Researcher: The target is elongation factor 1-beta, or a domain of it, and the binder is a nanobody, both numbered sequentially along the chains shown.

Target: MRFYWAIKLLEGMSMGKHFVLAITDVMPEGVLSDDEMEELKAKLEEALKPLDTVIEVCKFEPVAFGLKKFKMRLKIPEELEGGTQPVEDALEAVDGIQRAEIGMVSRI

Starting design: QVQLVETGGGSVQAGDSLTLSCAASERLDGFAIMGWYRQVPGKEREPVAALRRNSDKPNYADSVEGRFTISRDNAKNTMYLRMSSLKPEDTAVYYCAALRMYSVSDPKLYWGQGTQVTVSS

Folding the sequences together gives this model.
Amino acid sequence: MRFYWAIKLLEGMSMGKHFVLAITDVMPEGVLSDDEMEELKAKLEEALKPLDTVIEVCKFEPVAFGLKKFKMRLKIPEELEGGTQPVEDALEAVDGIQRAEIGMVSRI
Amino acid sequence: QVQLVETGGGSVQAGDSLTLSCAASERLDGFAIMGWYRQVPGKEREPVAALRRNSDKPNYADSVEGRFTISRDNAKNTMYLRMSSLKPEDTAVYYCAALRMYSVSDPKLYWGQGTQVTVSS
């Protein structure tokens, strides 16, 4: 369920700089150790820098057969051009990432 | 609804070989990853062997590497586990499992009903 830009419009009147929090699932291509997951997380962080987007929370969530996904909470500027799509695109462009999906979005 | 049916379990002696089969009700190439778990009574299910859709290189638990071989036959919608040099500690219920990834936020893991493998000294 996505409320990202409707929430942004309703909440944009309160403070100078505004952000949204986005619950985001990111699936790597393969089975990774926790150390390899940390290395990949660092690449995700680097990919998000041009979008002024920060990974505030990141958990490694088991899925099956040692495969884990990232469960993240992203802090995304409300005024980011193109909404959350550029964030998903940037995450998916990182080598070793199969899919990224932004779900629930809420304003802070 | 995905159905997975294991066959080929049984009782064998240490050193013997045994092949398990897992027939799926859907095409195997629709699963992101599939393979085998095993469970000893009183312990959690543990992964044994897996194949990812986009890779021909299987992943194996350290305890079975070099002895077990996972394979698939896409034409028959069937996955296999060839178990060689069996040891008493391989005694367990073996489960076929397959992950369907419709959405990254809600992956679905399907299980077979299990087949018993017993290895006597």

How does the nanobody sit?

Modeller: The structures, and every verdict on whether a mutation helps or harms binding, come from computation rather than measurement. The target's loop residue F65 rests among the binder's I33, Y37, P47, A50 and A97, with Y37 also hydrogen-bonding to its backbone. In CDR3, L99, P107 and L109 cover the target's V63 and A64. Binder V104 lies across strand residues D25, V26, M27, R99 and E101, and its backbone hydrogen-bonds to the target's K69 and E101.

Researcher: What does M34I do in CDR1?

Modeller: Predicted affinity increases, and this mutant becomes the parent sequence. Either side chain only grazes target F65. Elsewhere, binder L99 gains contact with target A64, while R52 loses target G30 and V104 loses target V26. The benefit may be indirect, perhaps through how CDR1 is supported.

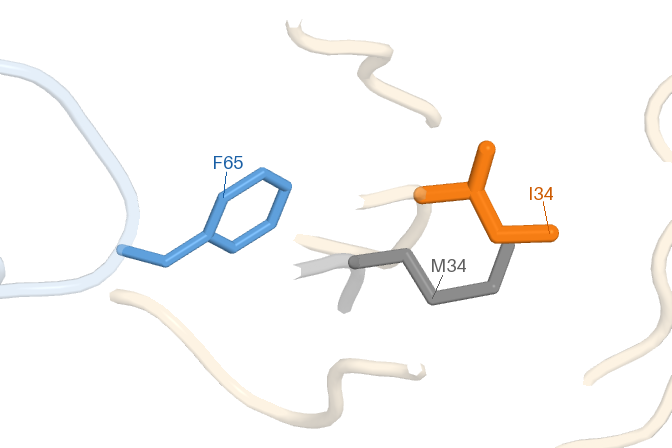
M34I near target F65, with the old side chain gray, the new one orange and target residues blue. These views use one predicted model apiece and draw its polar contacts as dashes; the discussion ignores those that don't recur across predictions.

Researcher: And G35H, next door?

Modeller: It is predicted to impair binding severely. Glycine sits at the edge of target F65, and with histidine no reliable pose emerges. A ring here probably takes space that F65 needs.

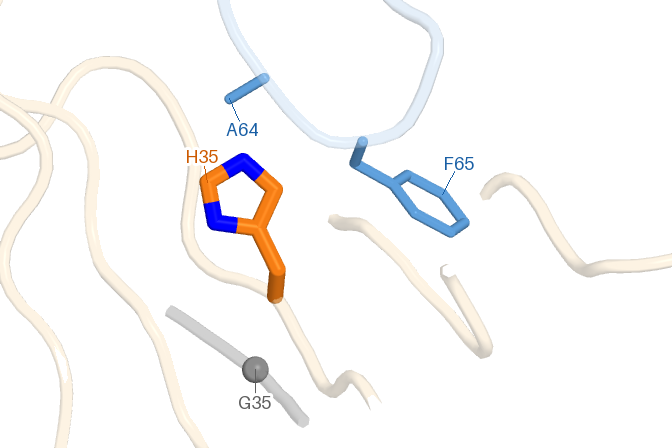
G35H beside target A64 and F65.

Researcher: What about A97S/V104P in CDR3?

Modeller: The calculation strongly disfavors the pair. Serine still touches target F65. Proline keeps valine's packing but, lacking an amide hydrogen, loses the backbone bond to target E101. Binder S105 gains a bond to E101, and R52 one to the target's E29 backbone. The lost bond is a plausible cause, though neither mutation is isolated.

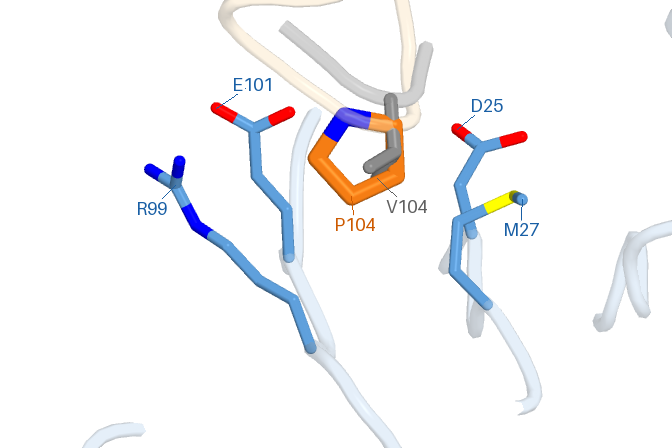
V104P among target D25, M27, R99 and E101.

Researcher: How does I33P fare in CDR1?

Modeller: Predicted affinity decreases sharply. Proline contacts target F65 just as isoleucine does, so the contacts offer no explanation. Its constrained backbone may distort this side of the pocket.

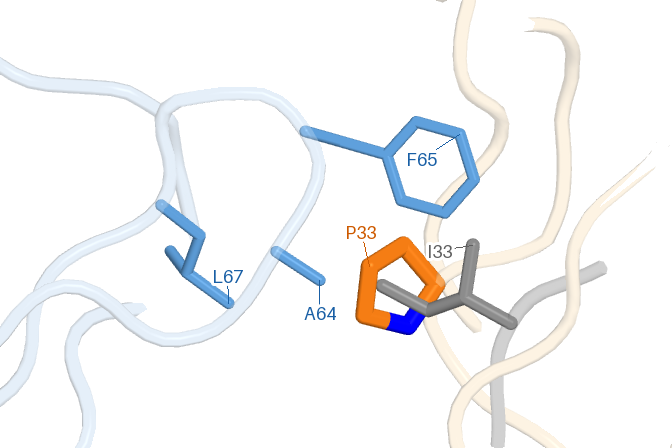
I33P with target A64, F65 and L67.

Researcher: What happens with L99T in CDR3?

Modeller: This mutant is heavily disfavored by the calculation. Leucine covers target V63 and A64, whereas the shorter, more polar threonine merely brushes F65. Binder M101 picks up V63, N59 reaches target V31 and R52 bonds to the target's E29 backbone, but S103 loses its bond to target E101. The new contacts apparently cannot replace leucine's hydrophobic cover.

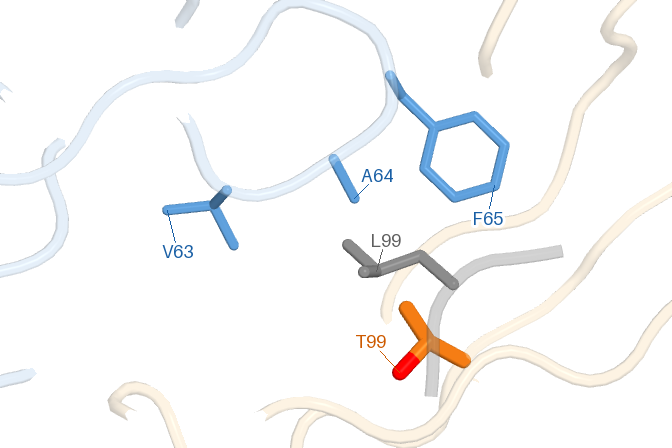
L99T facing target V63, A64 and F65.

Researcher: And R52I in CDR2?

Modeller: It is predicted to impair binding. Arginine skims target E29, G30 and L67; isoleucine skims only E29 and G30, while binder I33 gains L67. These small shifts don't account for the decline.

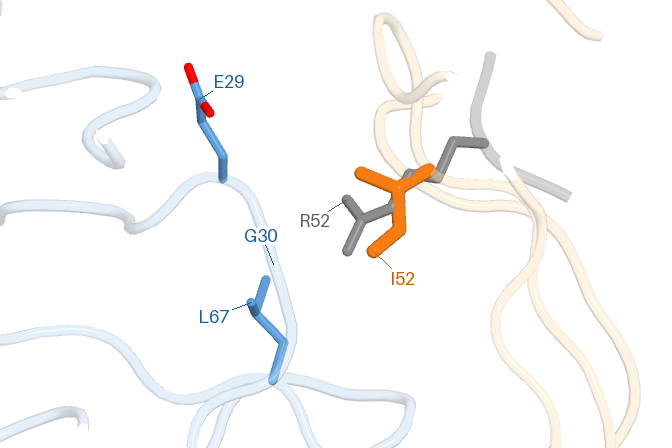
R52I near target E29, G30 and L67.

Researcher: What does I33V/L99S give?

Modeller: A large decrease in predicted affinity. The parent's residues touch target F65 and V63/A64 respectively, but the mutant has no dependable pose. Serine plausibly removes hydrophobic cover as threonine does, although valine's share is unknown.

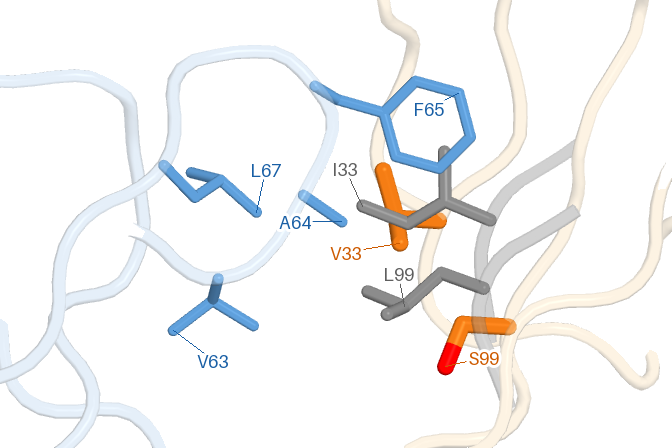
I33V/L99S with target V63, A64, F65 and L67.

Researcher: What about R52N/L99K?

Modeller: Binding is predicted to suffer badly, and no pose can be trusted. The pair replaces an arginine marginally touching the target's E29 loop and puts a charge where leucine meets target V63 and A64. That charge is the likelier problem, but the effects aren't separated.

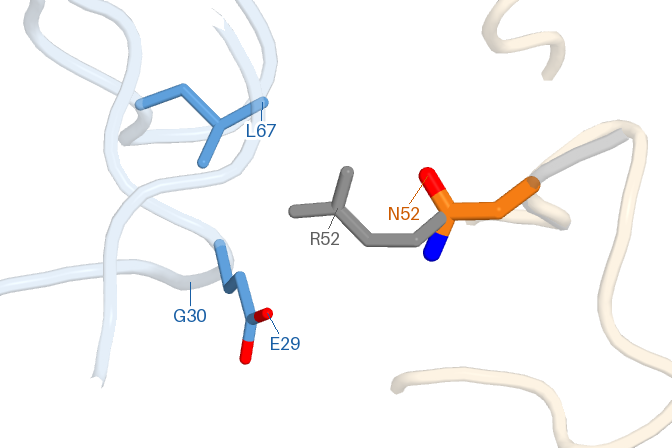
R52N laid onto the parent's pose, near target E29, G30 and L67.

Researcher: How does I34V compare?

Modeller: Predicted affinity is essentially unchanged, so the parent sequence keeps isoleucine. Both branched, nonpolar residues have only glancing contact with target F65, and the extra carbon seems to matter little.

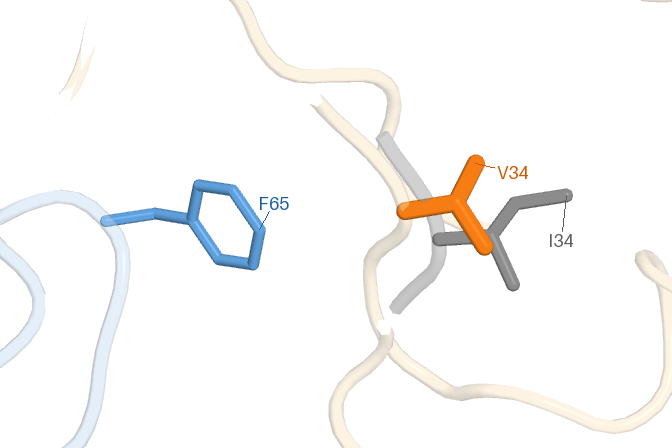
I34V near target F65.

Researcher: And V104L in CDR3?

Modeller: It is predicted to improve binding and joins M34I in the parent sequence. Leucine retains valine's contacts with target D25, M27, R99 and E101, keeps the backbone bonds to K69 and E101, and also reaches A100. Binder R52 bonds to the target's E29 backbone too. The longer side chain probably fits better against methionine and the carbon stems of the charged residues.

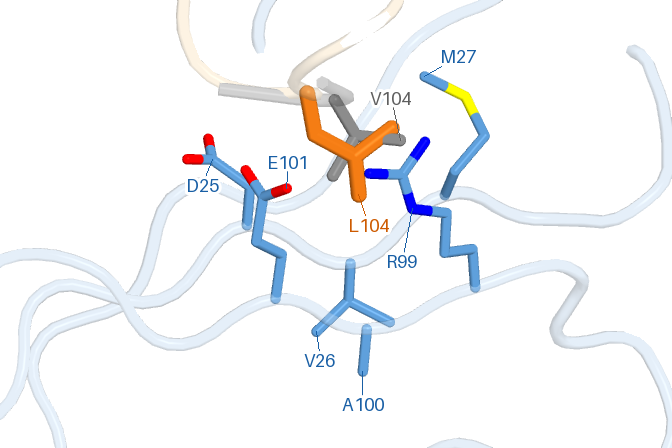
V104L against target D25, V26, M27, R99, A100 and E101.

Researcher: What does L99F/S105D do in CDR3?

Modeller: The calculation disfavors it by a wide margin, finding no convincing pose. Phenylalanine may be too bulky for leucine's place on target V63 and A64. Serine lies just within reach of target D25, K69 and E101, where aspartate could be repelled by the acids. Either might be responsible.

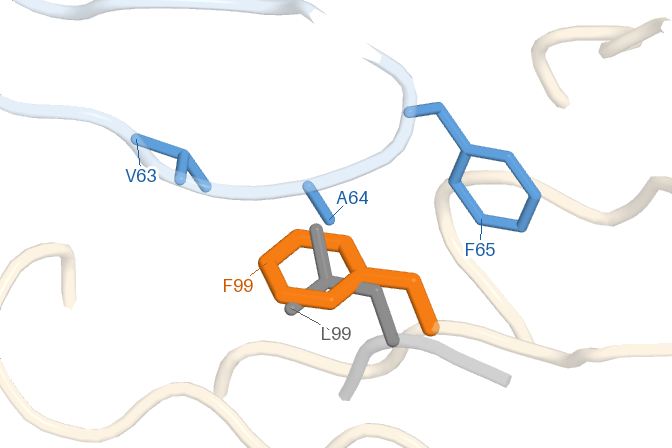
L99F facing target V63, A64 and F65.

Researcher: What about I33A/R52L?

Modeller: Predicted affinity increases, and both mutations enter the parent sequence. Alanine still touches target F65, while position 52 trades a hydrogen bond to the target's E29 backbone for hydrophobic contact with L67. The backbone bond to target R99 passes from binder Y102 to M101, and L104 loses target A100. This mutant alone can't show which mutation helps.

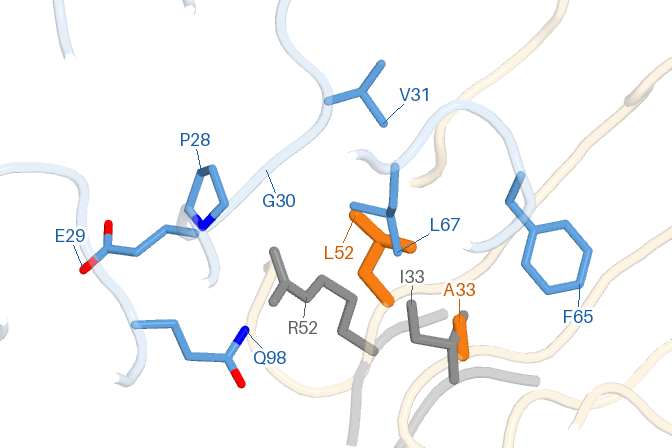
I33A/R52L with target residues including E29, G30, F65 and L67.

Researcher: How does L104W fare?

Modeller: It is predicted to impair binding greatly. Tryptophan keeps the backbone bonds but gives up target D25 and reaches Q98 instead, while binder M101 loses its bond to target R99. The large ring seems to shift CDR3 out of its close fit.

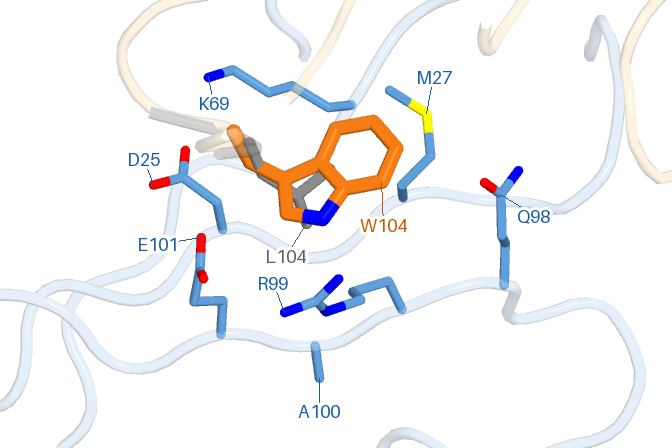
L104W with target residues including D25, M27, Q98, R99 and E101.

Researcher: And G35Y/S105Y?

Modeller: Predicted affinity decreases steeply, with no credible pose. Large rings replace small residues bordering target F65 and the D25/K69/E101 patch. Crowding at position 35 would echo the histidine mutant, but S105Y may contribute.

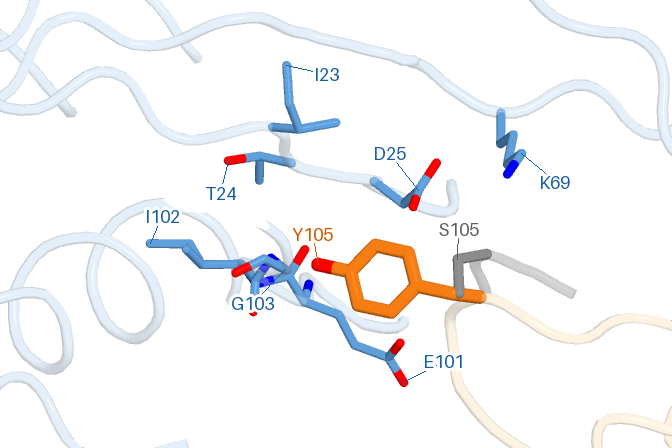
S105Y laid onto the parent's pose, with target residues including D25, K69 and E101.

Researcher: What happens with N54G in CDR2?

Modeller: The calculation rates it about level with the parent sequence, which stays. In the parent, asparagine rests against target Q98 and hydrogen-bonds to it; glycine makes no lasting contact. That bond appears to add little, perhaps because water can replace it.

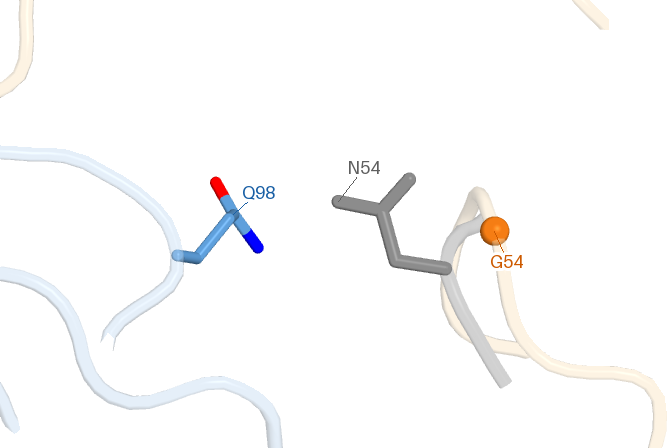
N54G near target Q98.

Researcher: What does L104H give?

Modeller: It is strongly disfavored by the calculation. Leucine's seat on target D25, M27, R99 and E101 gives way to an uncertain pose. Despite the charges nearby, a flat polar ring seems a poor substitute for an aliphatic side chain.

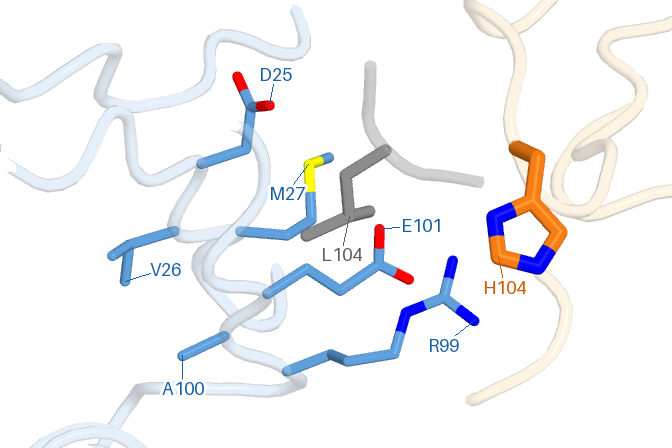
L104H laid onto the parent's pose, with target residues including D25, M27, R99 and E101.

Researcher: And L104T?

Modeller: Here predicted affinity decreases substantially. Threonine keeps target D25, E101 and the backbone bonds, but loses contact with M27 and R99, although binder Y102 gains a backbone bond to R99. Since the similarly sized valine reaches both, polarity may matter as well as length.

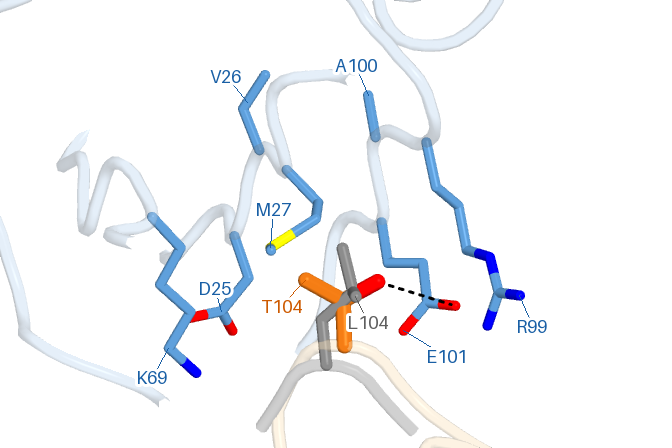
L104T with target residues including D25, M27, K69, R99 and E101.

Researcher: What about L109F in CDR3?

Modeller: It is predicted to impair binding. Leucine now touches target A64 and F65, whereas phenylalanine retains only A64. The rigid ring probably follows this edge of the loop less closely.

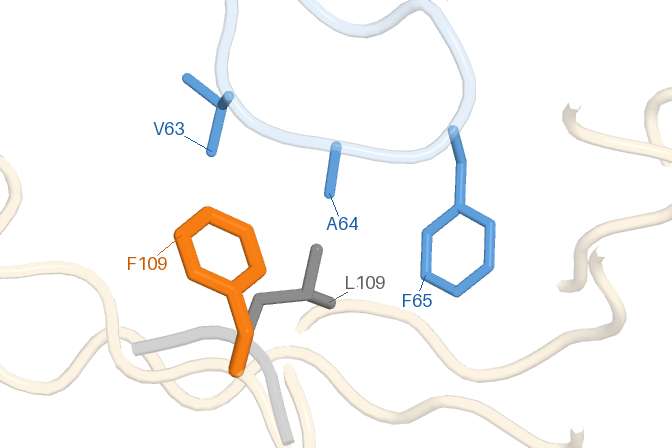
L109F beside target V63, A64 and F65.

Researcher: What does L52R do?

Modeller: Predicted affinity stays about the same, so leucine remains. Arginine also lies against target L67 and adds a bond to the target's E29 backbone. Because restoring it costs nothing evident, I33A probably supplies the gain in I33A/R52L, perhaps by leaving more room around target F65.

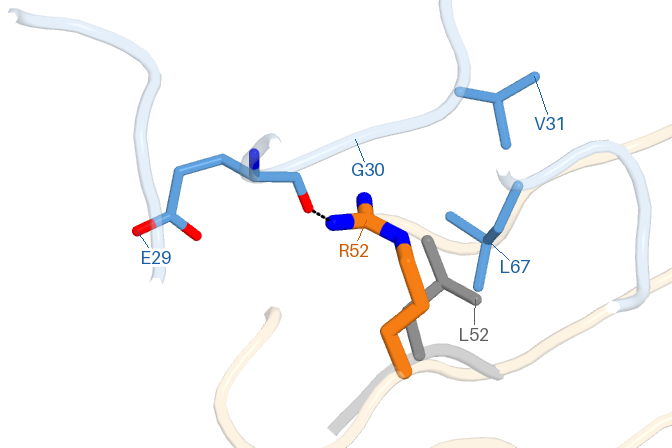
L52R near target E29, G30, V31 and L67.

Researcher: Which design comes out best overall?

Modeller: The one carrying I33A/M34I/R52L/V104L. Its predicted binding is far better than the starting design's, and its interface is modelled with confidence.

Final design: QVQLVETGGGSVQAGDSLTLSCAASERLDGFAAIGWYRQVPGKEREPVAALLRNSDKPNYADSVEGRFTISRDNAKNTMYLRMSSLKPEDTAVYYCAALRMYSLSDPKLYWGQGTQVTVSS

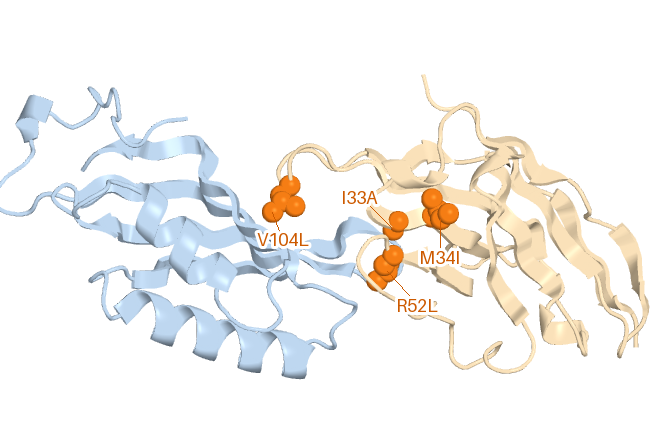
The final complex, with the target pale blue, the binder pale orange and side chains that differ from the start as orange spheres.

Researcher: What does this target want from a binder?

Modeller: The predictions favor a roomy, largely nonpolar pocket for target F65, with alanine at binder position 33 and glycine at 35. Binder Y37, P47 and A50 line it too, though they are never varied, and A97 changes only in a pair. Isoleucine or valine suits position 34. Leucine is preferred at 99 over target V63 and A64, and at 109 against A64 and F65.

On the target's strands, they favor a medium-sized aliphatic residue at binder position 104, leucine above valine, touching M27 and R99 while its backbone bonds to K69 and E101. Position 52 accepts leucine or arginine beside target L67, and N54 appears dispensable.

The calculation argues against proline at 33, rings at 35, isoleucine at 52, small polar residues at 99, phenylalanine at 109, and bulky or polar side chains at 104.